Nanobody variants against a DUF4939 domain-containing protein

The site on this target, a DUF4939 domain-containing protein from Colubroidea, mixes hydrophobic side chains with acidic and amide groups across helices and loops. The chemical problem is to cover the greasy surface without stripping water from polar groups and leaving them unpartnered. The binder is a 126-residue nanobody (VHH). All structures and binding outcomes here come from computation rather than measurement.

Target sequence: MDQLRADNAQLSQQVALLTAQVAQMQAACPHHKCPVAVPDKFDGSLAQFPAFFGQCHLYMSLWPVDFPTDQDKVGFLISLLSGSAARWATPLLTQPNQVLDNYGEFCCQFRAMFEDPV

Starting nanobody: AVQLQASGGGFVQPGGSLRLSCAASGFRISHYNMGWFRQAPGKEREFVSAILLLDDSTYYADSVKGRFTISRDNSKNTVYLQMNSLRAEDTATYYCARLRLSVNLGDVTPSDVYVWGQGTQVTVSS

This is the structural model for those sequences.
């Protein structure tokens, strides 16, 4: 429990540092041409989940114009899924539901599946 | 503003081909399921094709399978419909659409559309 809180705090600090770097790059690199790469695909590895999740939120914070709605955010995360994560998402995408219309609800289910319990 | 601008329609003889384009603005097509519908005069809009966000899986109405191909270029934020072996019955206004993220693959209907594009006319006449 305490190790997971320490890991989360470390990731939050990394996000803050990267955010400051991006602000400097945005001053020199106009919108949509920033060299910051789209996060790597996520295959369902529990060990990689914190890094993936944090990288997605950093990316979305850099280009808020591309993420005006919850659906944009959910679609972005789903577009990066592979392996067992893609298989987990398939029933959500192929049948009617409202989970994908709410980023908070999607993230709750995503974390429940791939984040280590505490 | 969210917009879908369809183009590439026109007059064509039976057996001919057309390629429709749908340029999106105000959102990224890579985040959504995208599709095409059509409406013939006096008919309801009917599903033609969809391309899904996950793995770019494609689906087609039975009436167009083997003749039409949907695709997208995320770098250009554009969806395409390649229409081959066109028939008189394909005459319609074609609409690009942004679909719900969750769709019933066995029954895609207009109720699954969140955003409609402006239509482009396709006329197939001998």
């Amino acid at each position: 429990m305490d190790q997971l809180r320490a890991d989360n705090a470390q990731l939050s600090q990394q996000v803050a540092l990267l955010t400051a770097q991006v602000a400097q790059m945005q001053a020199a690199c106009p919108h949509h041409k920033c060299p910051v790469a789209v996060p790597d695909k996520f295959d369902g590895s529990l060990a990689q989940f914190p890094a993936f999740f944090g990288q997605c939120h950093l990316y979305m914070s850099l280009w808020p114009v591309d993420f005006p709605t919850d659906q944009d955010k959910v679609g972005f995360l789903i577009s990066l899924l592979s392996g067992s994560a893609a298989r987990w998402a398939t029933p959500l995408l192929t049948q009617p539901n409202q989970v994908l219309d709410n980023y908070g609800e999607f993230c709750c289910q995503f974390r429940a599946m791939f984040e280590d319990p505490v | 503003a969210v917009q879908l601008q369809a183009s590439g329609g026109g007059f064509v003889q039976p057996g001919g081909s057309l390629r429709l384009s749908c340029a999106a603005s105000g959102f990224r097509i890579s985040h959504y399921n995208m599709g095409w519908f059509r409406q013939a005069p006096g008919k309801e809009r009917e599903f033609v094709s969809a391309i899904l966000l996950l793995d770019d899986s494609t689906y087609y109405a039975d009436s167009v399978k083997g003749r039409f191909t949907i695709s997208r270029d995320n770098s250009k934020n554009t969806v395409y419909l390649q229409m081959n072996s066109l028939r008189a019955e394909d005459t319609a206004t074609y609409y690009c659409a942004r679909l719900r993220l969750s769709v019933n693959l066995g029954d895609v209907t207009p109720s699954d559309v969140y955003v409609w594009g402006q239509g482009t006319q396709v006329t197939v006449s001998s």

Residues are numbered sequentially along each chain, without an antibody scheme. Every change is in the binder, and each mutant is built on and compared with the incumbent, the best design so far.

1. Q: What does V103S, in CDR3, do to the starting design? A: Computed binding goes down, and the start remains the incumbent. V103 makes a backbone-to-backbone hydrogen bond with target L93, whereas the mutant cannot be placed reliably. Serine has the same backbone groups, so a nonpolar side chain may help hold this stretch in position.

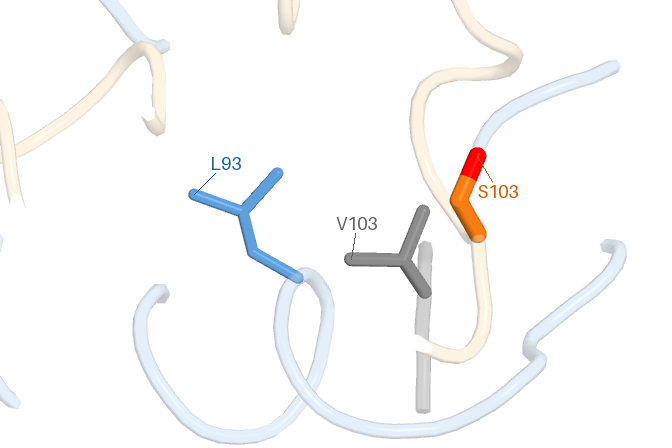
V103S beside target L93, with the old side chain gray, the new one orange and target residues blue. Here and below, any dashes link polar atoms that lie close in one sampled model; the text counts only contacts that most of the models share.

2. Q: How does the CDR3 pair R98Y/R100S fare? A: It is far inferior by the score and is dropped. R98 has no persistent target contact, but R100 forms a salt bridge with target D101 and a hydrogen bond to the backbone of target N97. Losing these is a plausible cause, though the mutant's placement is uncertain and the changes are not separated.

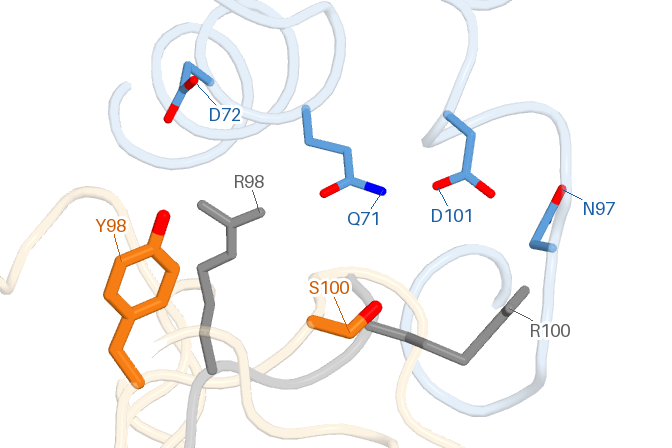
R98Y/R100S with target Q71, D72, N97 and D101.

3. Q: What follows from L53H/S102V, spanning CDR2 and CDR3? A: The calculation strongly disfavors it, so the incumbent stays. L53 rests against target I78 and S79, and S102 hydrogen-bonds to the backbone of target N97. Histidine introduces a ring and valine removes a hydroxyl. With no dependable model of the mutant complex, either could be responsible.

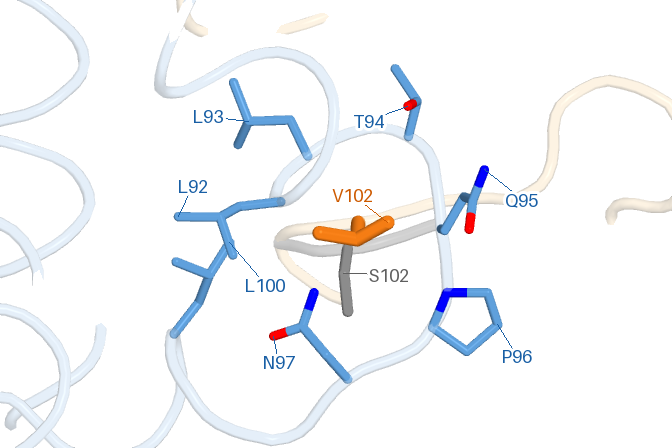
S102V, laid onto the earlier design's pose, with target L92 through N97 and L100.

4. Q: What about L53Y by itself? A: Predicted binding is much weaker, and leucine is retained. Its contact with target I78 and S79 gives way to no well-defined arrangement. A bulky aromatic ring probably lacks room against this helix.

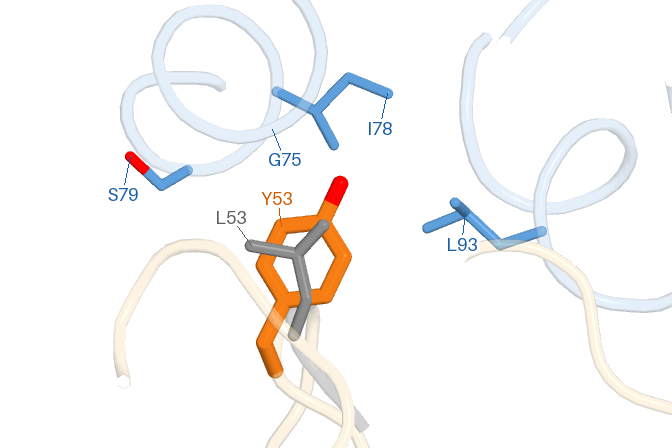
L53Y with target G75, I78, S79 and L93.

5. Q: How does H31I/Y114D, in CDR1 and CDR3, compare? A: Computed binding goes up, and both changes enter the incumbent. H31 lies against target F67, G75 and F76; I31 keeps G75 and F76 and trades F67 for D72. Y114 touches target Q71, while D114 has no lasting partner. A nonpolar residue may suit the surface around target F76 better than histidine, but neither change can be credited alone.

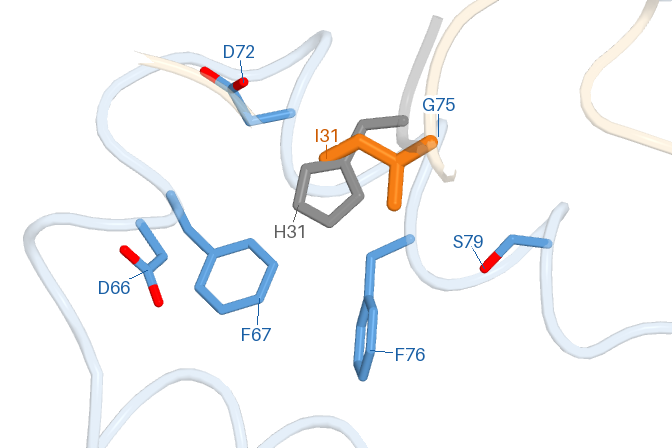
H31I with target D66, F67, D72, G75, F76 and S79.

6. Q: What is the effect of Y32D/S102W, in the same loops? A: The pair is heavily disfavored by the calculation and is discarded. Y32 sits against target Q71 and D72, hydrogen-bonding to the latter's side chain and backbone. No trustworthy placement emerges for the mutant. Aspartate may repel target D72, tryptophan may crowd the loop around target N97, or both.

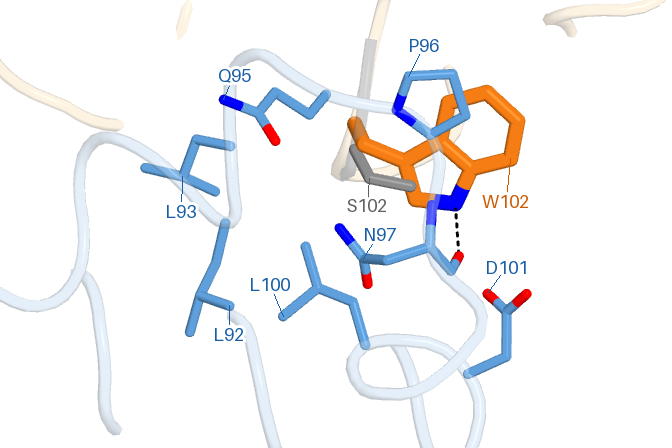
S102W among target L92, L93, Q95, P96, N97, L100 and D101.

7. Q: What happens with I31F in CDR1? A: This mutant is predicted to bind more tightly and becomes the incumbent. F31 preserves isoleucine's contacts with target D72, G75 and F76 and also reaches F67. A larger nonpolar ring seems well matched to a patch lined by phenylalanines, where glycine leaves room. Elsewhere, binder L105 loses contact with target T94.

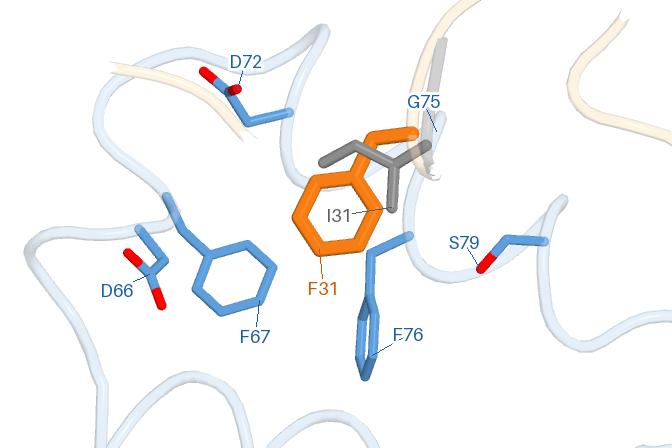
I31F with target D66, F67, D72, G75, F76 and S79.

8. Q: Where does Y32F, which removes a CDR1 hydroxyl, rank? A: It is about level by the score, and tyrosine stays. F32 still lies against target Q71 and D72 but gives up the hydrogen bonds to D72. The ring appears to supply most of the benefit, perhaps because those bonds only replace ones to water.

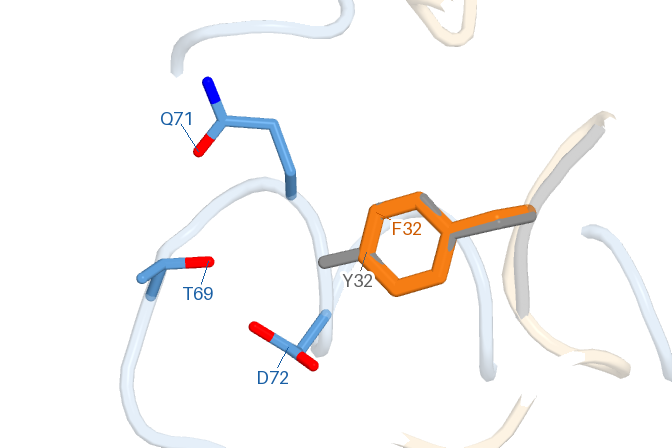
Y32F with target T69, Q71 and D72.

9. Q: How does the design respond to L54D in CDR2? A: Computed binding falls steeply, and the change is rejected. L54 nestles against target A86 and L93, while the aspartate mutant finds no convincing fit. Burying a charge against these nonpolar helical residues probably costs hydration with nothing in return.

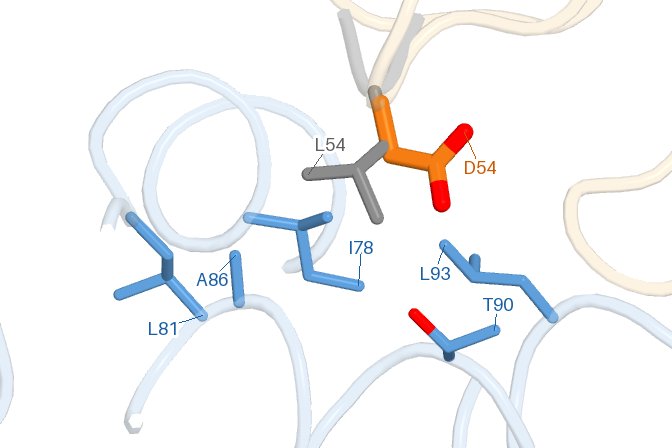
L54D with target I78, L81, A86, T90 and L93.

10. Q: What comes of L101I in CDR3? A: It is inferior by the score, leaving the incumbent in place. L101 contacts target Q71, V74, G75 and L100, of which I101 keeps only V74, although binder L54 gains target I78. These isomers are similarly hydrophobic, so shape is the likely issue: isoleucine branches nearer the backbone and seems to fill the space less well.

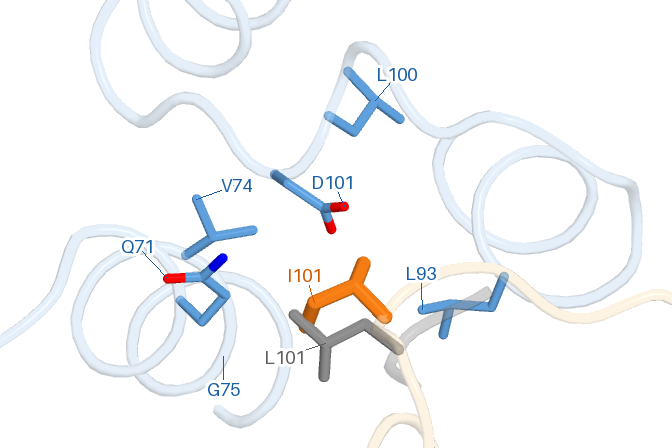
L101I with target Q71, V74, G75, L93, L100 and D101.

11. Q: And V103L, further along CDR3? A: Computed binding is essentially unchanged, so valine is kept. L103 retains the backbone hydrogen bond with target L93 and adds another with target Q95. Binder R100 regains its bond to the target N97 backbone, and binder L105 its contact with target T94. The contacts do not explain why these additions bring no gain.

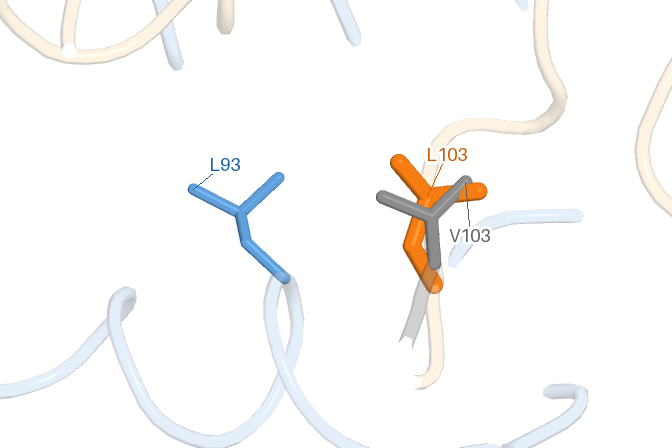
V103L beside target L93.

12. Q: What does R100F do in CDR3? A: Much weaker binding is predicted, and arginine remains. R100 pairs with the carboxylate of target D101, whereas F100 makes no sustained contact. The lost salt bridge is the likely cost, which would also fit the result for R98Y/R100S.

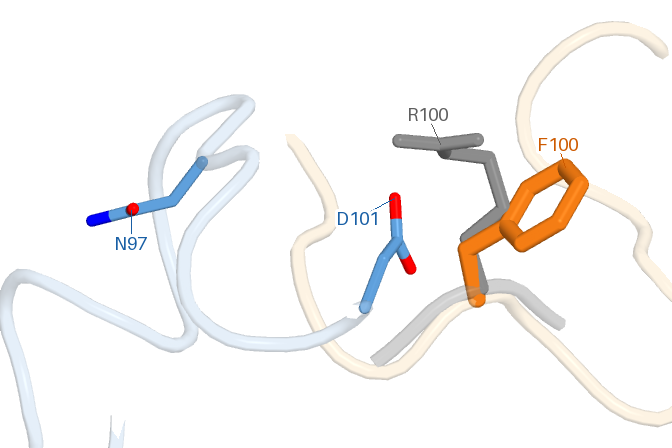
R100F with target N97 and D101.

13. Q: How does L53N, in CDR2, turn out? A: The calculation favors it, making it the new incumbent. Where L53 presses against target I78 and S79, N53 only grazes them and G75, and neighboring binder L54 now reaches I78. A compact residue may let that leucine settle in, consistent with the poor showing of the mutants carrying histidine or tyrosine here.

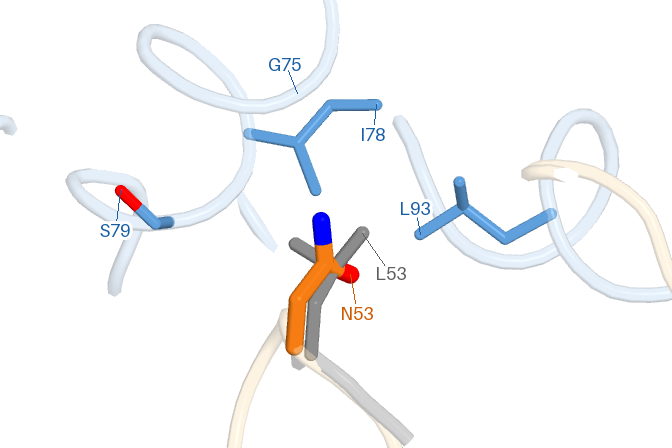
L53N with target G75, I78, S79 and L93.

14. Q: What is the result of L105P in CDR3? A: The score hardly distinguishes it from the incumbent, which stands. L105 has no consistent target contact at this stage, and P105 merely brushes target T94. The position appears peripheral enough to tolerate proline's restricted backbone.

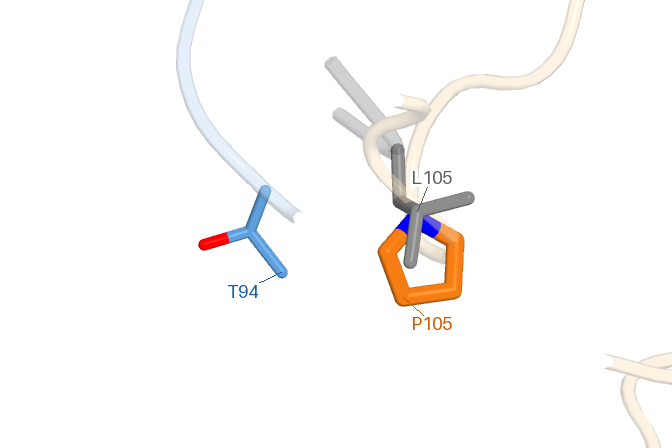
L105P beside target T94.

15. Q: How does L101N, in the same loop, perform? A: Computed binding drops, so leucine is retained. N101 still touches target Q71 and L100 and hydrogen-bonds to their backbones, but loses leucine's contacts with V74 and G75. Binder L54 gains target A89 and T90, binder S102 trades contact with target L93 for a bond to the N97 backbone, and binder Y32 loses its bond to the target D72 backbone. The new polar bonds apparently cannot make up for the lost hydrophobic fit.

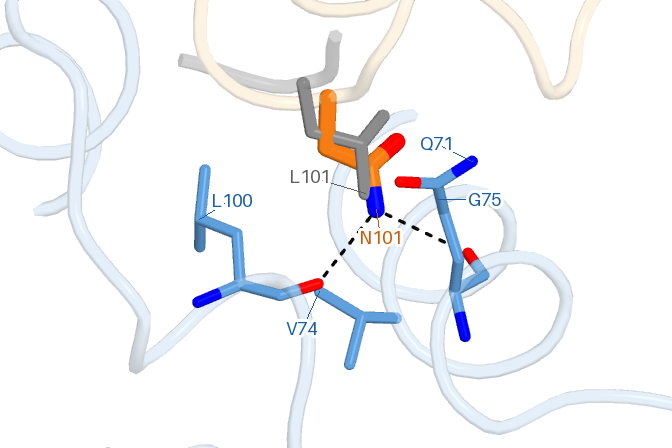
L101N with target Q71, V74, G75 and L100.

The best design overall is mutant 13, which differs from the start by H31F/L53N/Y114D. It is far superior to the start by the score, and its interface is modelled with confidence.

Its sequence: AVQLQASGGGFVQPGGSLRLSCAASGFRISFYNMGWFRQAPGKEREFVSAILNLDDSTYYADSVKGRFTISRDNSKNTVYLQMNSLRAEDTATYYCARLRLSVNLGDVTPSDVDVWGQGTQVTVSS

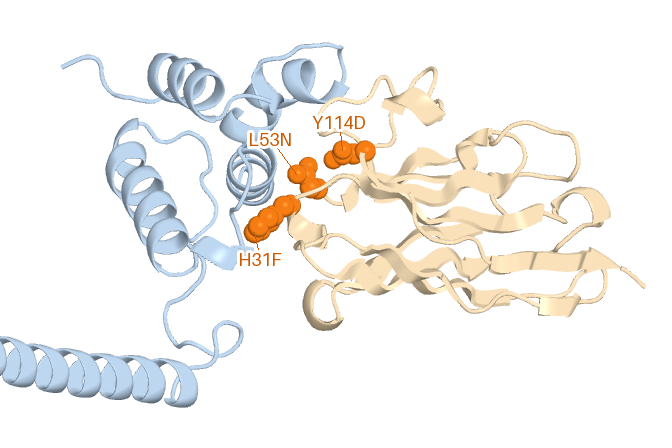
The whole final complex, with the target pale blue, the binder pale orange and side chains that differ from the start as orange spheres.

The predictions favor a binder anchored by well-fitted nonpolar groups in each CDR. In CDR1, that means phenylalanine at 31 against target F67, G75 and F76, and an aromatic ring at 32 against target Q71 and D72, with the hydroxyl optional. In CDR2, leucine at 54 covers target I78, L81, A86 and L93, with a compact asparagine beside it at 53. In CDR3, leucine at 101 fits among target Q71, V74, G75 and L100, while serine at 102 touches target L93 and valine or leucine at 103 bonds to its backbone.

Among charged residues, the calculation favors keeping binder R100, although its salt bridge to target D101 is not among the final model's contacts. Binder R28 pairs with target D66 in that model, but no mutant tests it. The predictions argue against a bulky ring at binder position 53, a negative charge at 54, isoleucine or asparagine at 101, and serine at 103, and they do not reward extra hydrogen bonds gained at the expense of hydrophobic fit.